# Interface edits in a minibinder against a Paenibacillus UPF0122 protein

The target was UPF0122 protein DFQ01_103270 from Paenibacillus, possibly represented by a single domain.

Target sequence: MTSAHTDALEKTNRMNMLFDFYEPLLTDKQRTFLMQYFIEDFTLGEIAAEVGISRQAVYEHIKRAETVLENYEAKLGLLSRHSALRNAMDELETQIATMPQDGTHTSKLMQIAESLRQAEQARNK

Its site comprised a loop (Pro24, Leu25, Leu26, Thr27), polar helical residues on either side (Asp20, Glu23, Asp28, Gln30, Arg31), and a helical surface bearing Arg64, Val68, Asn71, Tyr72, Lys75 and Leu76.

Starting 64-residue minibinder: PPPLSPSLEAKLAGMSPEEQARELQRREQFSKLTEEDMRLIHEALGEDEDAIPEIEKKYRAAQQ

A model of the two together, with the target as the first chain:
Amino acid sequence: MTSAHTDALEKTNRMNMLFDFYEPLLTDKQRTFLMQYFIEDFTLGEIAAEVGISRQAVYEHIKRAETVLENYEAKLGLLSRHSALRNAMDELETQIATMPQDGTHTSKLMQIAESLRQAEQARNK
Amino acid sequence: PPPLSPSLEAKLAGMSPEEQARELQRREQFSKLTEEDMRLIHEALGEDEDAIPEIEKKYRAAQQ
Repeated sequence: MTSAHTDALEKTNRMNMLFDFYEPLLTDKQRTFLMQYFIEDFTLGEIAAEVGISRQAVYEHIKRAETVLENYEAKLGLLSRHSALRNAMDELETQIATMPQDGTHTSKLMQIAESLRQAEQARNK
Repeated sequence: PPPLSPSLEAKLAGMSPEEQARELQRREQFSKLTEEDMRLIHEALGEDEDAIPEIEKKYRAAQQ
């Protein structure tokens, strides 16, 4: 796989993650353009035909909407915070898994870690 | 769940069940926003002045 293909996948993955966090804060127009392009995999030409504008105008709308998502993340940091918390919880579980197996203590620690994950998921709802 | 306003019911009428669920979730997420959150949102939207009135409208609708 070429570096250009890997970069495109990483950008699409980042835009999908930002969309998951911030799409309620987009205008209906911005949300529709991003959904069609990044989620539903429509081409610029297909979107242009559907909306009745030029391919270049579609591209500009998508780029503006991407900028809005990045601005939201710069100000609110929801993706970064979520990623940091998940990484910390993953590390906690990894450290628990490497502990000597005493049965009772390691089982209880894993239950506490799971409770923290559930609490974080409920808060983000 | 709280009762739906007439304008929300009209919007939902043209949606699939999945779209309806997501629209209601978005409104619930807006209802949790504070005034400080809205200040940060306005800062993020500073380059998209057309978006500000629409987002403000959504915020106010969710506070009812």

All structures and binding effects were computed, and none was measured experimentally. Each mutant was made from and compared with the template, the best design so far, which was initially the starting sequence. Edits always refer to the binder.

## Mutant 1

Arg22→Lys, Phe30→Tyr and Leu33→Lys were predicted to impair binding severely. In the template, binder Arg22 formed a salt bridge with target Glu23, while binder Phe30 lay against target Pro24 and Leu25. Adding a hydroxyl and a charge near this nonpolar patch may have been costly, but the mutant could not be placed reliably.

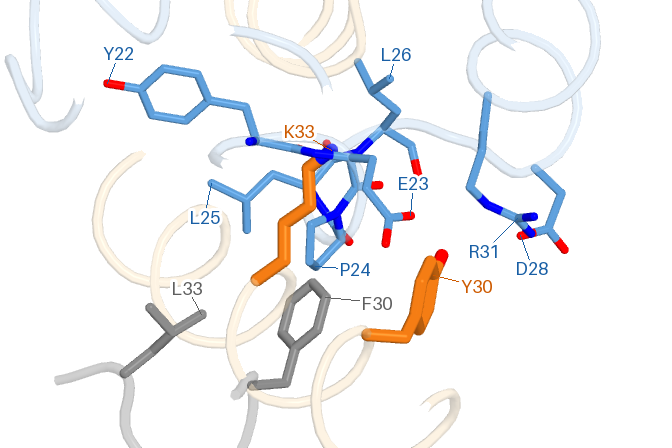
Phe30→Tyr and Leu33→Lys overlaid on the template pose near target Pro24 and Leu25, with old side chains gray, new ones orange and target residues blue. Each close-up shows one of several predicted models, with close polar atoms joined by dashes; only those that persist from model to model count as bonds in the text.

## Mutant 2

Computed binding went down with Arg26→Lys, Phe30→Trp and Ala44→Glu. The binder adopted a different pose. Its Lys26 hydrogen-bonded to the target Asp20 backbone, whereas arginine had paired with target Glu23, and its Trp30 reached target Phe21 as well as Pro24 and Leu25. Binder Glu44 lost alanine's contacts with target Asn71 and Tyr72. The gains apparently did not offset the losses.

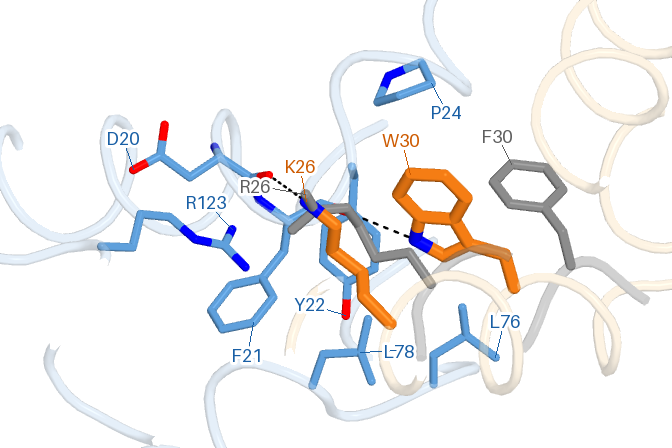
Phe30→Trp and Arg26→Lys near target Asp20, Phe21 and Pro24, with the template overlaid on the new pose.

## Mutant 3

Arg22→Gln, Leu33→Phe and Glu54→Arg were computed to be highly unfavorable. Binder Glu54, in helix 4, had sat near the like charge of target Asp28 but also hydrogen-bonded to its backbone. Arginine would relieve the repulsion yet could not accept that bond, and binder Gln22 could form no salt bridge. No dependable structure was available to check either idea.

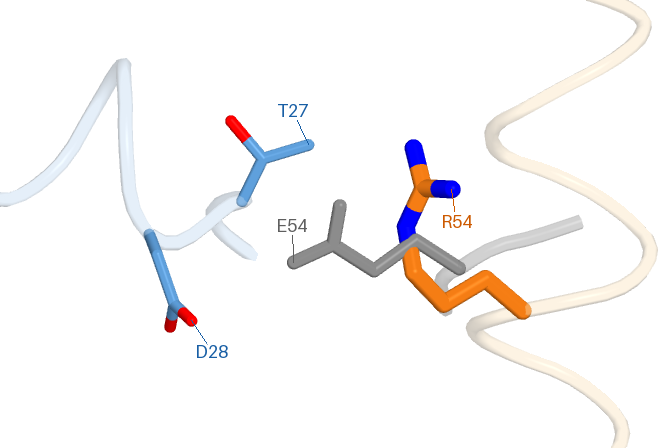
Glu54→Arg beside target Thr27 and Asp28.

## Mutant 4

With Leu40→Phe, Ala44→Ile and Leu45→Met, the design was far less likely to bind, by the model. These helix 3 positions had rested on target Leu76, on Asn71 and Tyr72, and on Val68 and Tyr72, respectively. Bulkier or longer side chains may have pushed the helices apart, although the new arrangement was uncertain.

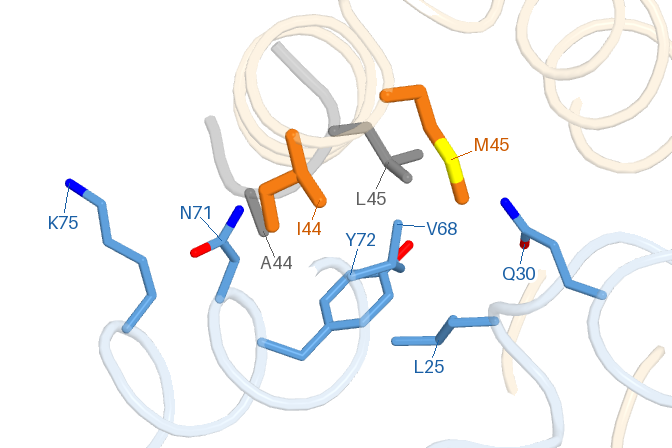
Ala44→Ile and Leu45→Met near target Val68, Asn71 and Tyr72.

## Mutant 5

Arg22→His, Ile41→Val and Glu54→Thr were predicted to destabilize the complex greatly. Binder Ile41, in helix 3, had touched both target Leu25 and Tyr72. It was shortened just as the binder's polar links to target Glu23 and Asp28 were put at risk, and without a trustworthy pose the effects could not be separated.

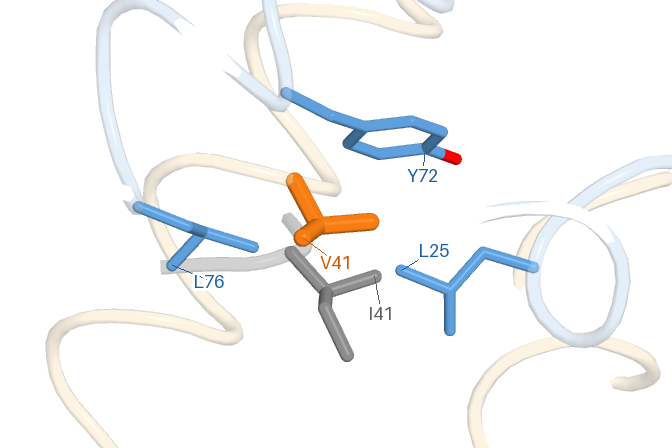
Ile41→Val among target Leu25, Tyr72 and Leu76.

## Mutant 6

After Ser5→Thr, Phe30→Val and Ser31→Gly, computed binding fell sharply. Neither serine had engaged the target steadily, and no clear binding mode emerged. Valine may have been too short to cover target Pro24 and Leu25, while glycine could have loosened binder helix 2.

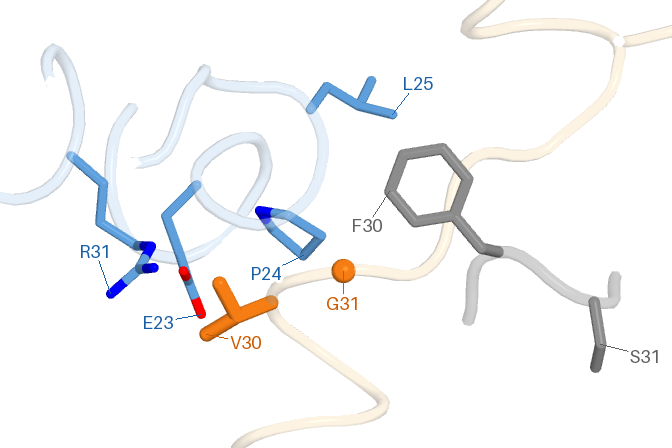
Phe30→Val and Ser31→Gly overlaid on the template pose near target Pro24 and Leu25.

## Mutant 7

Arg26→Met, Ile41→Leu and Glu47→Leu were computed to be strongly unfavorable. In binder helix 2, neutral methionine could not keep the salt bridge from Arg26 to target Glu23. Binder Leu41 changed the branching against target Leu25 and Tyr72, whereas binder Glu47 had no lasting contact to lose. The mutant's placement remained unresolved.

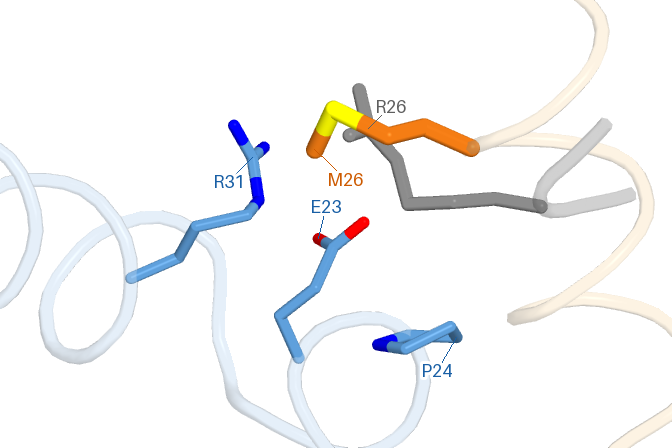
Arg26→Met overlaid on the template pose near target Glu23, Pro24 and Arg31.

## Mutant 8

Lys11→Met, Arg26→Lys and Glu47→Ala were predicted to impair binding. Of the replaced residues, only Arg26 had steadily met the target, at Glu23, Pro24 and Arg31. Lysine kept the charge, so arginine's reach and flat guanidinium group may have mattered, though the other edits and an uncertain pose left this open.

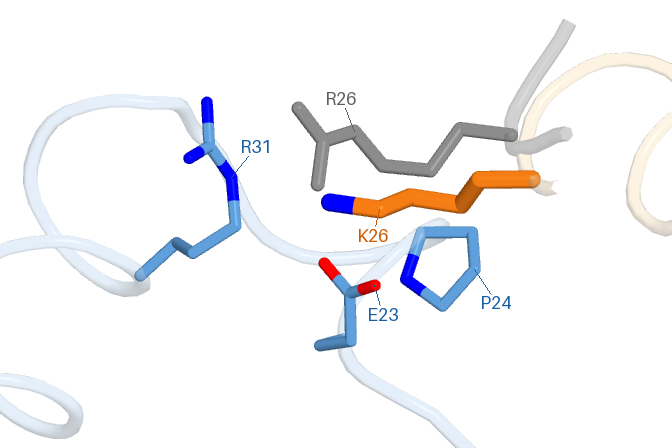
Arg26→Lys overlaid on the template pose near target Glu23, Pro24 and Arg31.

## Mutant 9

By the model, Arg22→Ala, Phe30→Tyr and Glu54→Ala made binding much less likely. The alanines removed groups that had bonded to target Glu23 and the Asp28 backbone, and tyrosine added polarity beside target Pro24 and Leu25. The hold on the whole loop may have suffered, and no reliable complex was obtained.

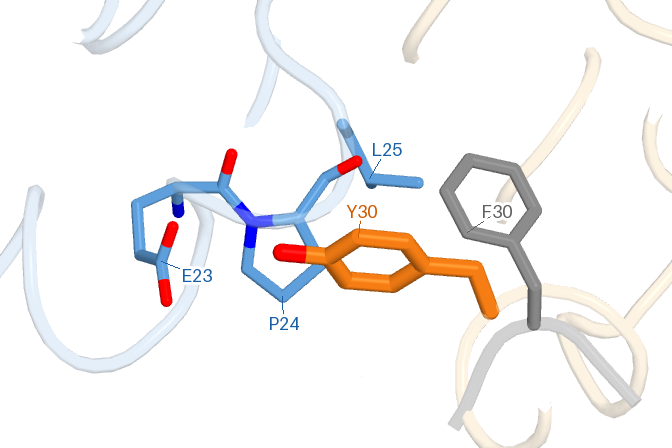
Phe30→Tyr overlaid on the template pose near target Glu23, Pro24 and Leu25.

## Mutant 10

Arg26→Tyr, Phe30→Trp and Ala51→Gly sent computed binding steeply down. Binder position 26 lost the charge that paired with target Glu23, and the large rings may have crowded target Pro24. Binder Ala51 had only grazed target Thr27, but glycine could have weakened helix 4. The model did not settle on a geometry.

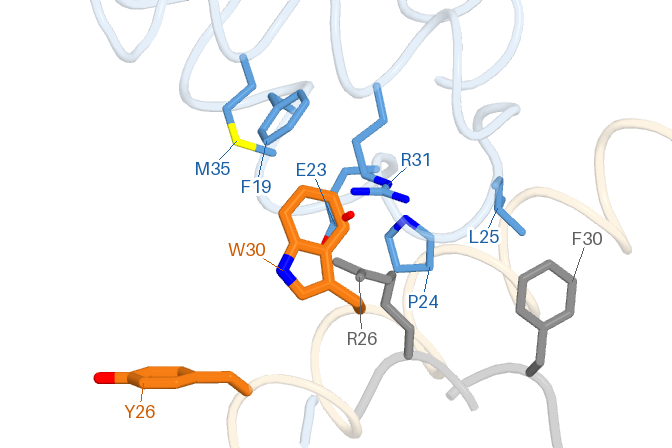
Phe30→Trp and Arg26→Tyr overlaid on the template pose near target Glu23, Pro24, Leu25 and Arg31.

## Mutant 11

Phe30→Leu, Ile41→Leu and Asp48→Leu were predicted to destabilize the complex severely. The first two edits reshaped the nonpolar surface around target Leu25. The third replaced a polar loop residue that had hydrogen-bonded to target Gln30. With no credible pose, the cause could not be assigned.

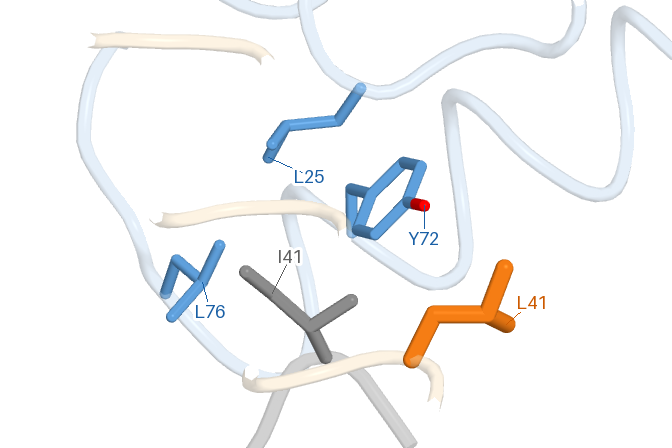
Ile41→Leu overlaid on the template pose near target Leu25, Tyr72 and Leu76.

## Mutant 12

The combination of Lys11→Arg, Arg22→His and Ile55→Phe was computed to be very unfavorable. Histidine, shorter and mostly neutral, was probably a poor partner for target Glu23. In binder helix 4, a ring may not have fitted where Ile55 had met target Leu25 and Leu26. Neither inference had a firm mutant structure behind it.

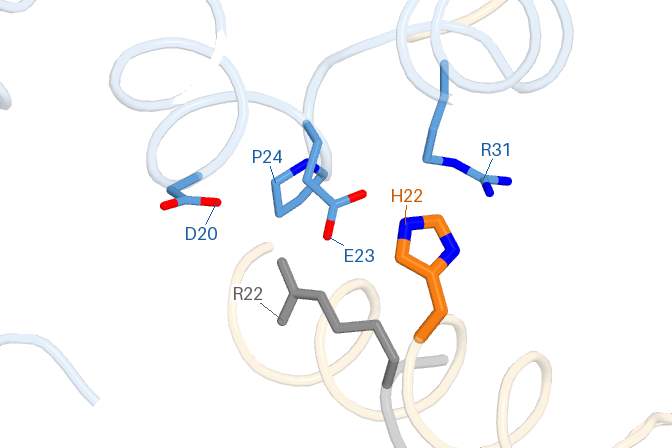
Arg22→His overlaid on the template pose near target Asp20, Glu23 and Arg31.

## Mutant 13

Leu4→Met, Ile41→Val and Lys58→Arg were predicted to impair binding greatly. Binder Lys58, in helix 4, had hydrogen-bonded to the target Leu26 backbone and paired with target Asp28, while binder Leu4 had no steady partner. The mutant could not be positioned with confidence, and the old contacts did not explain so large an effect from conservative edits.

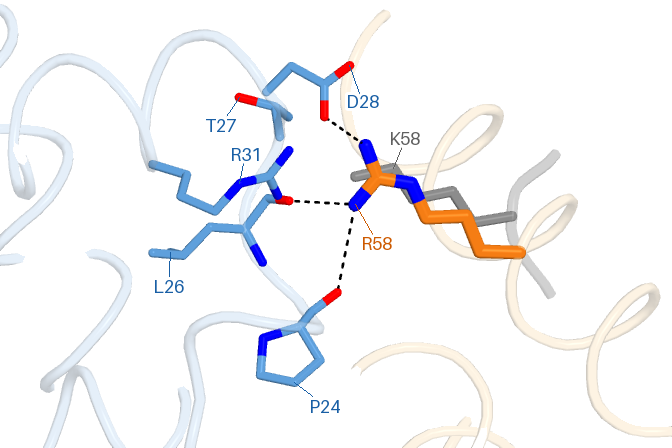
Lys58→Arg near target Pro24, Leu26 and Asp28.

## Mutant 14

Phe30→Leu, Leu33→Phe and Lys58→Arg were predicted to improve binding. Binder Leu30 still covered target Pro24 and Leu25. In the adjoining binder loop, Phe33 nestled against target Leu25 and Leu78, where leucine had merely brushed Leu25. Binder Arg58 kept the bond to the target Leu26 backbone but lacked the Asp28 salt bridge.

Elsewhere, binder Gln29 reached target Pro24 and binder Asp37 and Ile41 reached target Leu76, while losses included the salt bridge from binder Arg22 to target Glu23. Broader nonpolar contact plausibly outweighed the lost ion pairs. Each edit had appeared earlier in an unfavorable mutant, suggesting that the accompanying edits mattered. All three were carried forward in the new template.

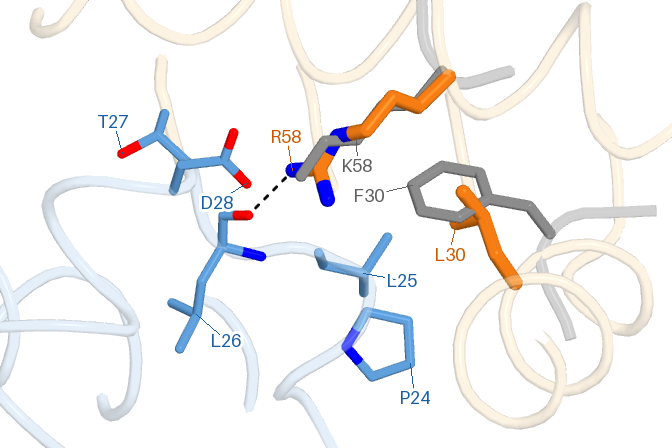
Lys58→Arg and Phe30→Leu near target Pro24, Leu25, Leu26 and Asp28.

## Mutant 15

With Leu4→Met, Leu30→Phe and Ile52→Pro, computed binding dropped far below the template's. Binder Phe30 touched target Leu25 but lost leucine's contact with Pro24. Binder Pro52 newly met target Leu25, Leu26 and Thr27, and binder Lys11 paired with target Asp28. However, binder Arg26 lost its salt bridge to target Glu23, and binder Phe33 left target Leu78. Proline may have distorted helix 4, or the neighboring rings may have competed for space. The template was retained.

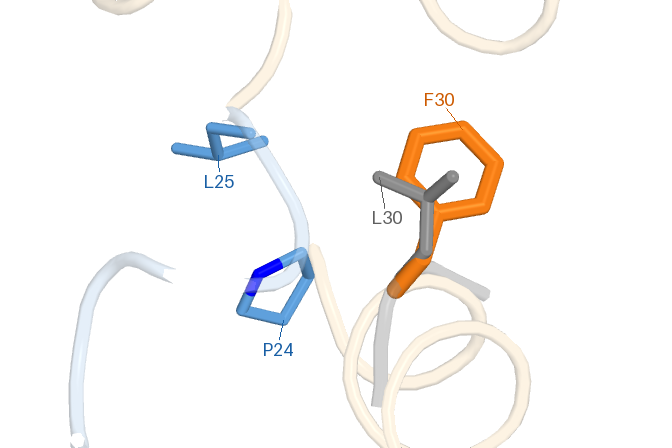
Leu30→Phe beside target Pro24 and Leu25.

## Mutant 16

Leu30→Trp, Phe33→Met and Leu45→Met left the design much less likely to bind, by the model. Tryptophan may have been too bulky at target Pro24 and Leu25. Flexible methionines replaced the ring against target Leu25 and Leu78 and the leucine facing target Tyr72, possibly loosening the fit. No convincing pose was found, and the edits were dropped.

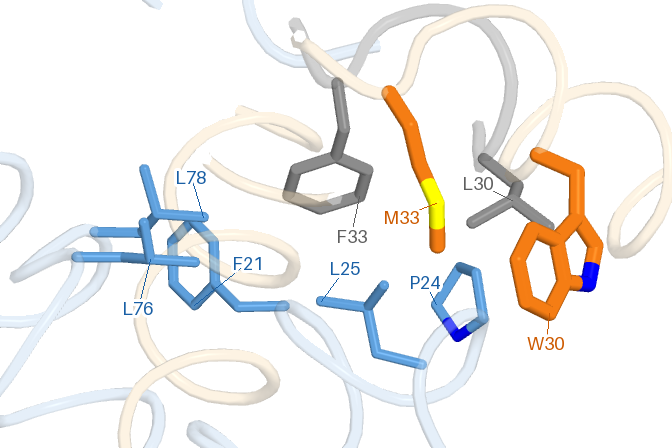
Leu30→Trp and Phe33→Met overlaid on the template pose near target Pro24, Leu25 and Leu78.

## Mutant 17

Gln25→Arg, Gln29→Val and Ile41→Val were predicted to stabilize the complex. In binder helix 2, Gln25 had lacked a steady partner, whereas Arg25 paired with target Glu23, hydrogen-bonded to the target Asp20 backbone and lay along target Pro24. Binder Val29 kept the Pro24 contact with a wholly nonpolar side chain. Binder Val41 held target Leu25 and Tyr72 but no longer reached Leu76. Binder Arg22 also settled against target Glu23 and the like-charged Arg31, and binder Phe33 parted from target Leu78.

The new arginine offered a plausible explanation, although no mutant isolated it. Ile41→Val, also present in mutants 5 and 13, was evidently tolerated here. All three edits were kept.

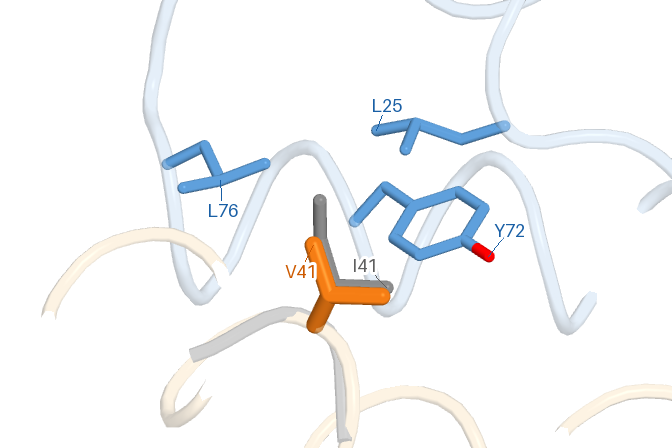
Ile41→Val near target Leu25, Tyr72 and Leu76.

## Final design and target preferences

Mutant 17 was the best overall, with a confidently modelled interface and far better predicted binding than the start. It carried Gln25→Arg, Gln29→Val, Phe30→Leu, Leu33→Phe, Ile41→Val and Lys58→Arg.

Final sequence: PPPLSPSLEAKLAGMSPEEQARELRRREVLSKFTEEDMRLVHEALGEDEDAIPEIEKRYRAAQQ

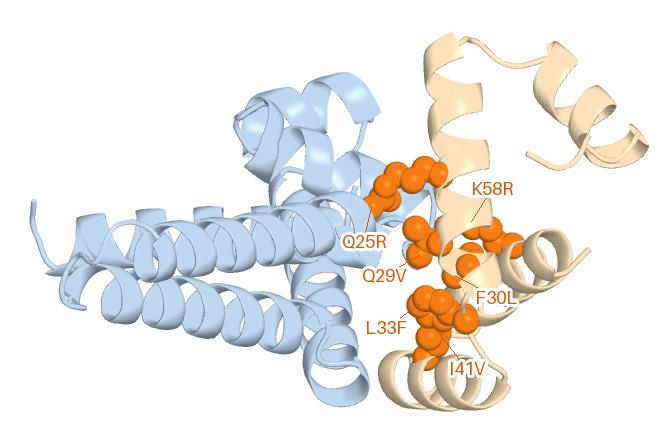
The final complex, with the target pale blue, the binder pale orange and side chains that differ from the start as orange spheres.

The predictions favored a nonpolar cradle around target Pro24 and Leu25, formed by aliphatic residues at binder positions 29, 30, 41 and 55 and phenylalanine at 33. Against the target helix bearing Tyr72, they favored retaining binder Leu40, Leu45 and the small Ala44, with binder Glu43 pairing with target Lys75.

Around this core, the favored design used long basic side chains to reach acids and exposed backbone. Binder Arg25 and Arg26 paired with target Glu23, and binder Arg26 and Arg58 with target Asp28. Binder Arg25, Glu54 and Arg58 also hydrogen-bonded to the target backbone.

The predictions disfavored combinations that replaced binder Arg22, Arg26 or Glu54, enlarged Ala44, put tyrosine or tryptophan at position 30, or introduced glycine or proline into the binder's helices. Because edits always came in groups, these preferences were inferences rather than isolated effects of single residues.